# Substitutions in a Nanobody Against the Relaxosome Protein MobC

## The starting design

The target is the plasmid mobilization relaxosome protein MobC from Gammaproteobacteria, which takes part in preparing plasmids for transfer between cells. The binder is a nanobody of 119 residues. Both chains are numbered sequentially, without an antibody numbering scheme.

Target sequence: MPTERRVTLRLSKNITDKFDSLAKETGLNYSVLMRNALMKANPKLPSKEGLKNQLQIIRLMSKSSNNINQIAHHLNSLNLQGKLEYNEFIHYLRILDTIEAQQHLLLSTITQ

Starting nanobody: QVKLEESGGGLVQAGRSLRLSCAASEHTSSIVAMGWFRQAPGKERESVAVISARSSITSYADSVKGRFTISRDNAKKTLYLQMNSLKPEDTAVYYCAAIYTDPYAPDSWGQGTQVTVSS

Backbone model:
């Protein structure tokens, strides 16, 4: 017996717009997002509030990653100006690395 | 701990260029940064260039800014140092290093490669 079956369905624009935005924000492809949403769905009681909350958390994490990148660029600028010693530079890199690892773990947990 | 092997050192005339490579073994420890250090005879080892493992943040010693470029190829697990406009003062043994996210883990070092810049 085949392990997969193709299903075709039509979705309203407001649903596809939400998934298009999520794909743009997260960088995940559409099929991954849809499969994850369907794997977690209760077909008897699909929850719009649960999906909305998950999408909002993913959006906030993407925005936080952009802010971390802005902090990293500022750190690099201070370093190029000679305002950071080597040990301070490594210390701040360790902090950034820890935050990025925590965000990556949270994102992968949410999108399973 | 990661194993590091440098290559690309040698004798070169001042004003010329040289590219160092550092191959990194597979490893399970989290590396926060990789870098190039150098030690001239009778001097302490000094940082030359450092690059963060997860981003494009770099740091250079003042003496090499504008002349040296650090980069990495994650697919090949290789760190590079492009050294342009070489000066006799750049003569040293160059070491590749890996710095771990865990501040209590000792840095990993390669064996070093000699760079000699003649007048």

All structures and binding outcomes described here were computed with a prediction model, not measured.

In the starting model, the nanobody lay across a helical surface of the target. From CDR1, Val32 packed on the target's Leu93, Arg94 and Asp97. Framework residues Phe37 and Ser47 packed on Tyr86. In CDR2, Val50, Ser52, Ile57 and Ser59 covered a stretch that included Asn76, Phe89 and Leu93, while Arg54 formed a salt bridge with Asp97. In CDR3, Ile99 packed on Ile90, Pro103 packed on Arg94, and the backbones of Tyr100 and Thr101 hydrogen-bonded to Arg94.

Each variant below was built on the running best and compared with it.

## 1. Ile57Phe

Ile57, in CDR2 of the starting design, packed on the target's Asn76 and Phe89. The substitution exchanged a branched aliphatic side chain for a larger aromatic one.

Computed binding went down, and the starting design remained the running best. The model did not settle on a trustworthy placement for Phe57, so no new contacts can be read. The extra bulk may have fitted poorly in this setting.

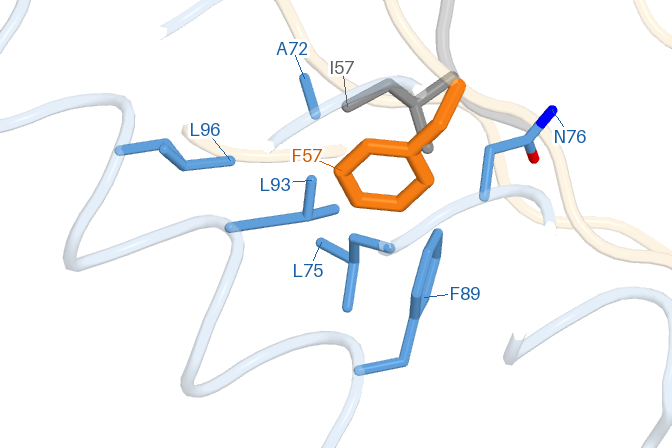
Ile57Phe laid onto the earlier design's pose, with the old side chain gray, the new one orange, and target residues including Ala72, Asn76 and Phe89 blue. Throughout, dashed lines are the polar contacts of just the one model drawn; some don't hold up in repeat predictions, and the text doesn't count them.

## 2. Asp102Ser

Asp102, in CDR3, made only marginal contact with the target's Arg94. Serine is smaller and carries no charge.

Computed binding held steady, and the starting design stayed in place. Ser102 had no reliably modelled position. Since the aspartate had touched so little, its loss probably cost little, even with a positively charged arginine nearby.

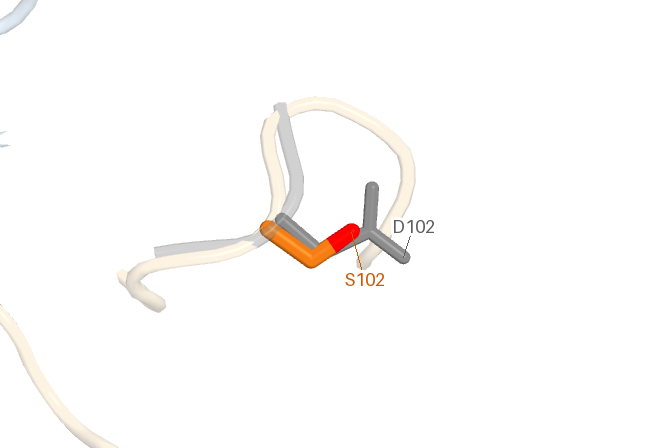
Asp102Ser, with no target residue close enough to be drawn.

## 3. Ile99Val

Ile99, in CDR3, packed on the target's Ile90, one aliphatic side chain against another. Valine keeps that character but is slightly smaller.

There was no real change in computed binding, and the substitution was not carried forward. Val99 still packed on Ile90, which suggests that the contact tolerated a small loss of bulk.

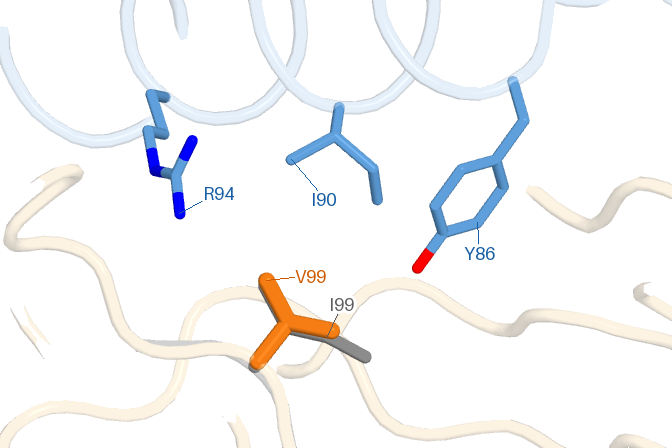
Ile99Val beside the target's Tyr86, Ile90 and Arg94.

## 4. Ser30Met

Ser30, in CDR1, sat at the margin of the interface, just within reach of the target's Asp97. Methionine replaced a small polar side chain with a long, largely apolar one.

Computed binding was essentially unchanged, so the running best was too. Met30 made no lasting contact with the target. An apolar side chain has little to offer a charged aspartate, which may be why the added length brought nothing.

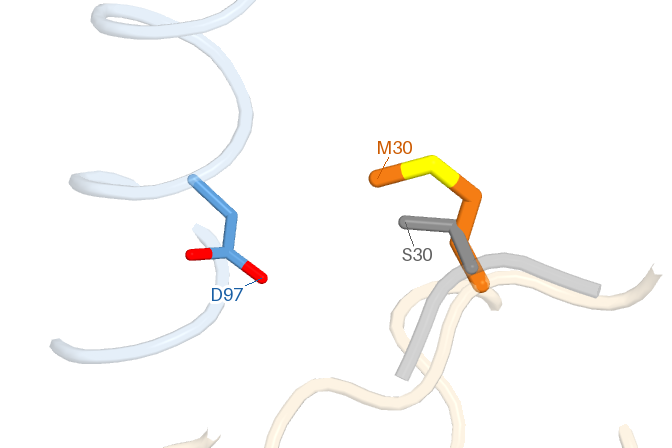
Ser30Met near the target's Asp97.

## 5. Ser59Lys

Ser59, in CDR2, hydrogen-bonded to the target's Asn79 and packed on Phe89. Lysine is much longer and positively charged.

Computed binding went up, and this variant became the running best. Lys59 kept the hydrogen bond to Asn79 and the packing on Phe89. It also packed on Asn79, Glu85 and Tyr86, and its side chain hydrogen-bonded to the backbone of Leu84. Leu84 and Glu85 belong to a loop that the serine had not reached. The likely advantage was length, together with a positive charge placed near the acidic Glu85.

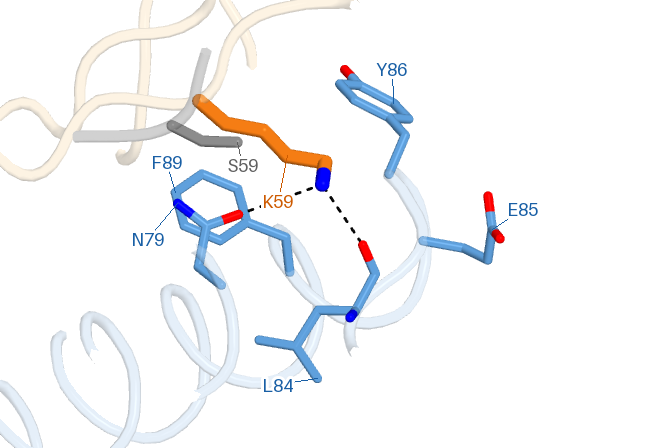
Ser59Lys among the target's Asn79, Leu84, Glu85, Tyr86 and Phe89.

## 6. Ile57Phe, with Lys59 present

The first substitution was now repeated on the design carrying Lys59. In this background, Ile57 packed on the target's Ala72, Asn76 and Phe89.

This time computed binding went up, and Phe57 was carried forward with Lys59. Phe57 packed on the same three residues, while Arg54 lost its packing on Asp97. The contact list therefore does not explain the gain. What the pair of trials does show is that the computed effect of Phe57 depended on residue 59, the only difference between the two backgrounds.

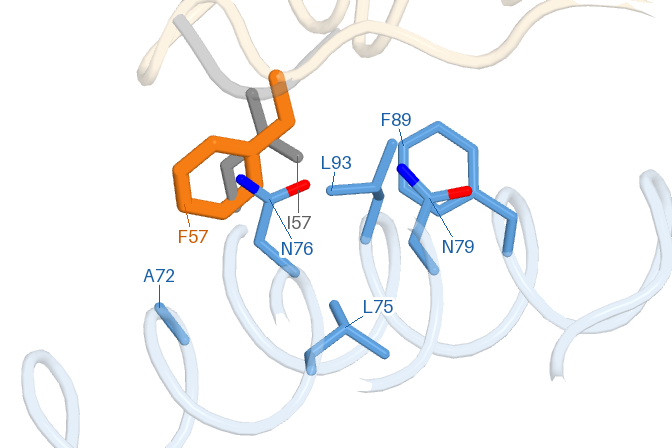
Ile57Phe in the Lys59 background, near the target's Ala72, Asn76 and Phe89.

## 7. Arg54Lys

Arg54, in CDR2, formed salt bridges with the target's Asp97 and Glu100 and also packed on Glu100. Lysine preserves the positive charge in a different side chain.

Computed binding barely moved, and arginine was retained. Lys54 formed both salt bridges, and Phe57 gained packing on His73. Keeping the charge was probably enough to keep the computed result level.

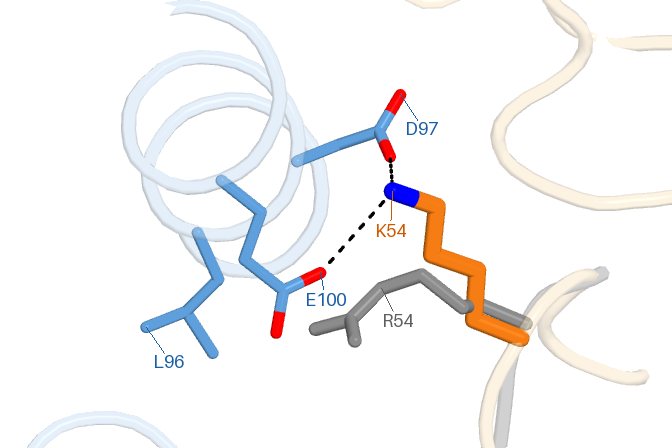
Arg54Lys facing the target's Asp97 and Glu100.

## 8. Phe57Gln

Phe57 packed on the target's Ala72, Asn76 and Phe89. Glutamine is polar and lacks the aromatic ring.

Computed binding went down, and Phe57 stayed. Gln57 packed only on Asn76, having lost Ala72 and Phe89, although Arg54 regained packing on Asp97. A polar side chain was probably a poor substitute against the apolar part of this surface.

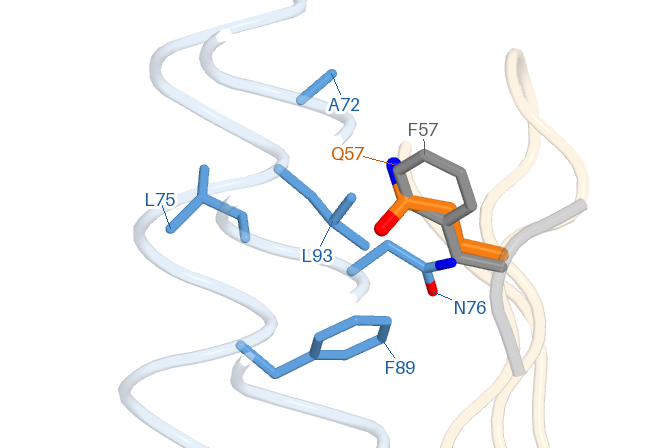
Phe57Gln near the target's Ala72, Asn76 and Phe89.

## 9. Asp102Ser, in the newer background

Asp102Ser was tried again, now with Phe57 and Lys59 present. As before, Asp102 only grazed the target's Arg94.

Again computed binding showed no meaningful shift, and the running best was kept. Ser102 had the same slight contact with Arg94. In both backgrounds, the charge at this position appeared to matter little.

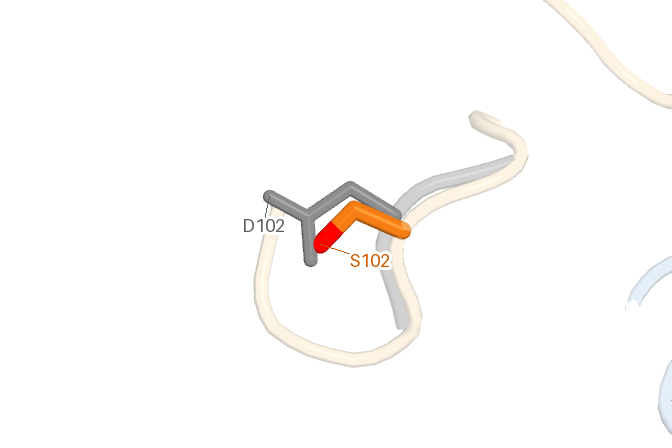
Asp102Ser in the Phe57 and Lys59 background, with no target residue close enough to be drawn.

## 10. Pro103Gly

Pro103, in CDR3, packed on the target's Arg94. Glycine has no side chain beyond a hydrogen and gives the backbone more freedom.

Computed binding went down by a large margin, and proline was retained. Gly103 made only faint contact with Ile90 and Arg94. Nearby, Tyr104 gained packing on Asn87 and Ile90 and a backbone hydrogen bond to Tyr86. Against that, the backbone bond from Tyr100 to Arg94 disappeared, as did Arg54's salt bridge and packing with Glu100. The added flexibility may have let the loop shift.

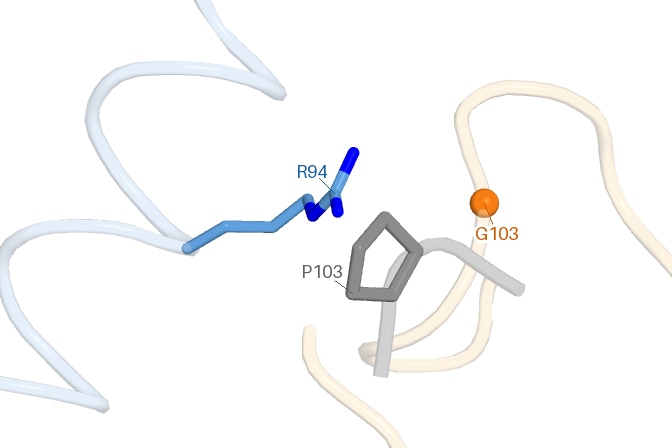
Pro103Gly beside the target's Arg94.

## 11. Met34Leu

Met34, in CDR1, had no lasting contact with the target. Leucine is also apolar and similar in size.

Computed binding stayed level, and Met34 was kept. Leu34 made no steady contact either. A conservative exchange away from the interface would be expected to have little effect.

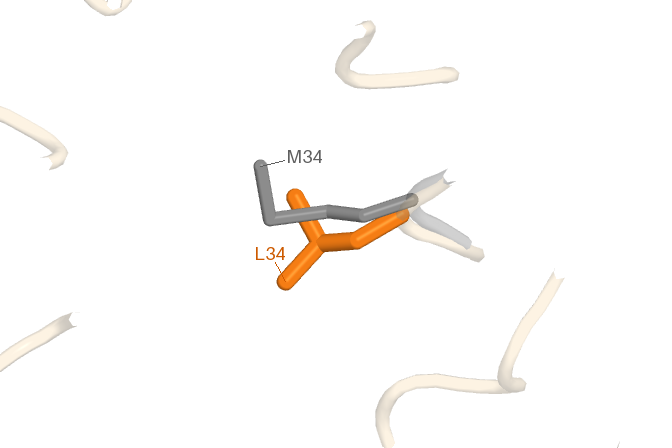
Met34Leu, with no target residue close enough to be drawn.

## 12. Ser55Arg

Ser55, in CDR2, made no steady contact with the target. Arginine brought length and a positive charge.

Computed binding went up, and Arg55 joined Phe57 and Lys59 in the running best. The new side chain formed a salt bridge with Glu100, hydrogen-bonded to Asn69 and packed on Ala72. Elsewhere, Val50 packed on Phe89 and Phe57 on His73, while Arg54 lost its packing on Glu100 but kept a salt bridge there. The likeliest reason for the gain is that a long, positive side chain reached an acidic residue the serine could not.

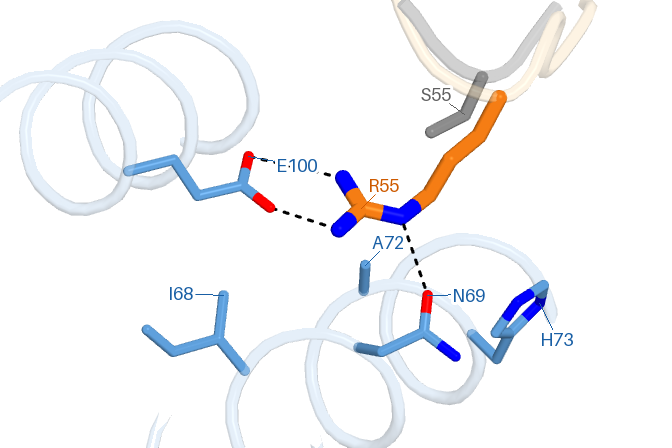
Ser55Arg near the target's Asn69, Ala72 and Glu100.

## 13. Phe57Ser

Phe57 now packed on the target's Ala72, His73, Asn76 and Phe89. Serine is small and polar.

Computed binding went down, so phenylalanine remained. Ser57 hydrogen-bonded to Asn76 and still packed on Phe89, but contact with Ala72 and His73 was gone. Arg55 gained packing on Leu96, and Arg54 lost its salt bridge with Glu100. One hydrogen bond probably did not make up for the lost aromatic surface.

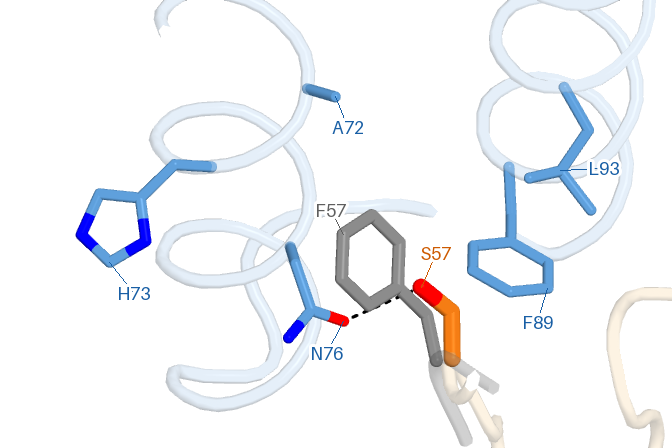
Phe57Ser near the target's Ala72, His73, Asn76 and Phe89.

## 14. Arg54Thr

Arg54 formed a salt bridge with the target's Glu100. Threonine is shorter and uncharged.

Computed binding was about the same, and Arg54 was kept. Thr54 made only slight contact with Asp97 and Glu100, and Val50 lost its packing on Phe89. Arg55 also paired with Glu100, which may have made the charge at position 54 partly redundant.

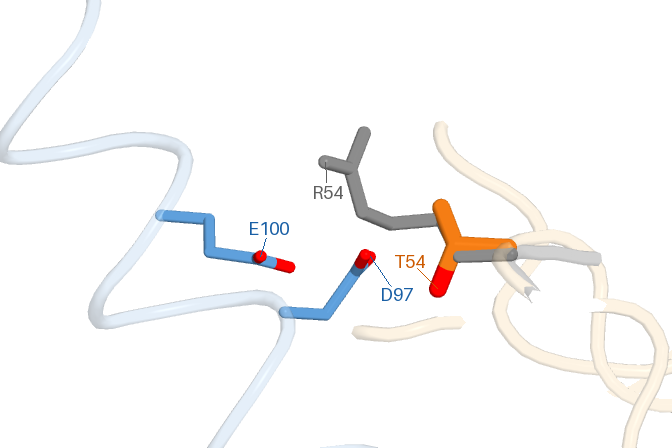
Arg54Thr near the target's Asp97 and Glu100.

## 15. Ser52Leu

Ser52, in CDR2, packed on the target's Leu93. Leucine is larger and apolar, like the residue it faced.

Computed binding went down sharply, and serine was retained. Leu52 packed on both Leu93 and Phe89, but Val50 and Phe57 each lost their packing on Phe89. The larger side chain may have crowded out its neighbors.

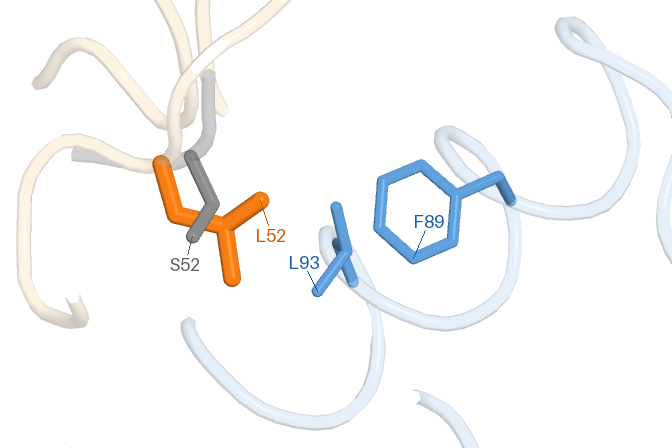
Ser52Leu against the target's Phe89 and Leu93.

## 16. Ala33Val

Ala33, in CDR1, lightly touched the target's Ile90. Valine offered a little more apolar bulk.

Computed binding did not change appreciably, and Ala33 stayed. Val33 packed on Ile90, while Thr101 lost its hydrogen bond to Asp97. The two changes may have offset each other.

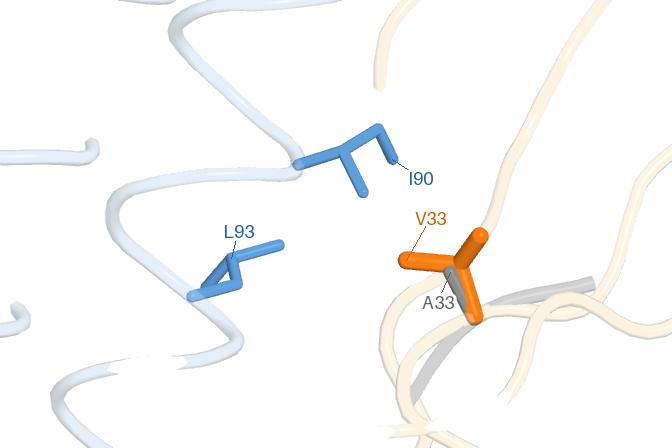
Ala33Val near the target's Ile90 and Leu93.

## 17. Phe57Tyr

Phe57 packed on the target's Ala72, His73, Asn76 and Phe89. Tyrosine keeps the aromatic ring and adds a hydroxyl group.

Computed binding remained level, and phenylalanine was kept. Tyr57 still packed on Ala72, Asn76 and Phe89, though not on His73. Retaining the ring probably preserved most of what mattered.

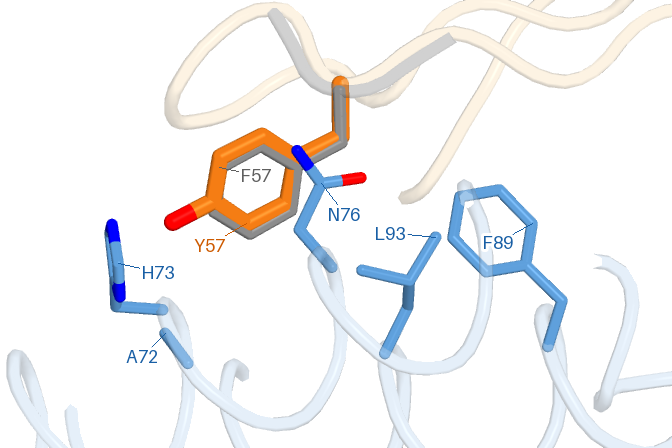
Phe57Tyr near the target's Ala72, His73, Asn76 and Phe89.

## 18. Arg54Lys, with Arg55 present

Arg54Lys was repeated in the background containing Arg55. Here Arg54 formed a salt bridge with the target's Glu100.

Computed binding was once more unchanged, and the running best stood. Lys54 paired with both Asp97 and Glu100. Ser30 gained a hydrogen bond to Asp97, and Thr101 gained packing there. The contacts do not explain why these additions brought no computed gain.

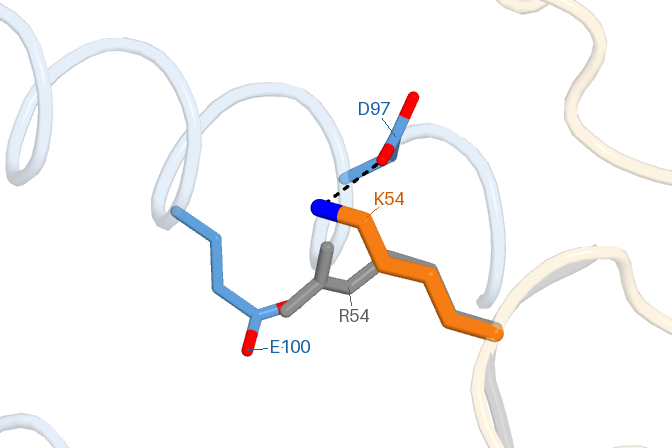
Arg54Lys in the Arg55 background, facing the target's Asp97 and Glu100.

## 19. Lys59Val

Lys59 packed on the target's Asn79, Glu85, Tyr86 and Phe89, and its side chain hydrogen-bonded to the backbone of Leu84. Valine is short, apolar and uncharged.

Computed binding went down greatly, and Lys59 was retained. Val59 had no dependable modelled placement. Its side chain can neither form a hydrogen bond nor supply a positive charge near Glu85, which probably accounts for much of the loss.

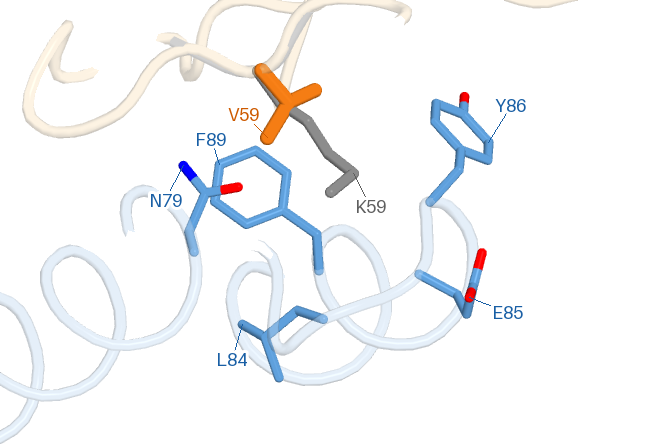
Lys59Val laid onto the earlier design's pose, near the target's Asn79, Leu84, Glu85, Tyr86 and Phe89.

## The final design

The overall best was the variant first reached with Ser55Arg. It differed from the starting design by Ser55Arg, Ile57Phe and Ser59Lys, and its computed binding was far better. Confidence in its modelled interface was moderate.

Final nanobody: QVKLEESGGGLVQAGRSLRLSCAASEHTSSIVAMGWFRQAPGKERESVAVISARRSFTKYADSVKGRFTISRDNAKKTLYLQMNSLKPEDTAVYYCAAIYTDPYAPDSWGQGTQVTVSS

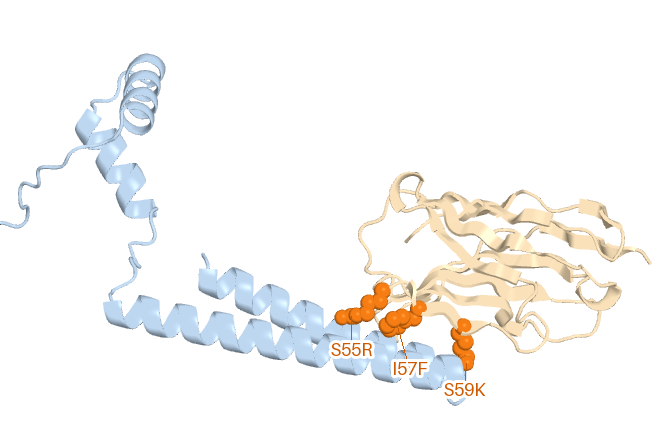
The whole final complex, with the target pale blue, the nanobody pale orange, and the substituted side chains at positions 55, 57 and 59 as orange spheres.

## What this target wants from a binder

The predictions favored a CDR2 that combined an aromatic center with positively charged side chains on either side. At position 59, they favored a long, positive side chain that could reach the target's Leu84 and Glu85: lysine outperformed serine, and valine fared far worse than lysine. At position 57, they favored an aromatic ring over Ala72, Asn76 and Phe89. Phenylalanine and tyrosine were about equal, and glutamine and serine were worse. That preference carried a condition, because phenylalanine replaced isoleucine profitably only once Lys59 was present.

Arginine at position 55 was favored for reaching Asn69, Ala72 and Glu100, although serine was the only alternative compared. Position 54 was more permissive. Arginine and lysine were equivalent, and threonine did as well once Arg55 was in place; it was not tried without Arg55.

The predictions also favored leaving some positions alone. A small serine at 52 suited the crowded surface around Phe89 and Leu93 better than leucine, and Pro103 suited the CDR3 contact with Arg94 far better than glycine. Conservative changes at 33, 34 and 99, and the substitutions tried at 30 and 102, made little computed difference.

For this surface, then, the predictions favor putting positive charge near Glu85 and Glu100 and an aromatic ring between them. They advise against polar replacements at 57, added bulk at 52, and extra flexibility at 103.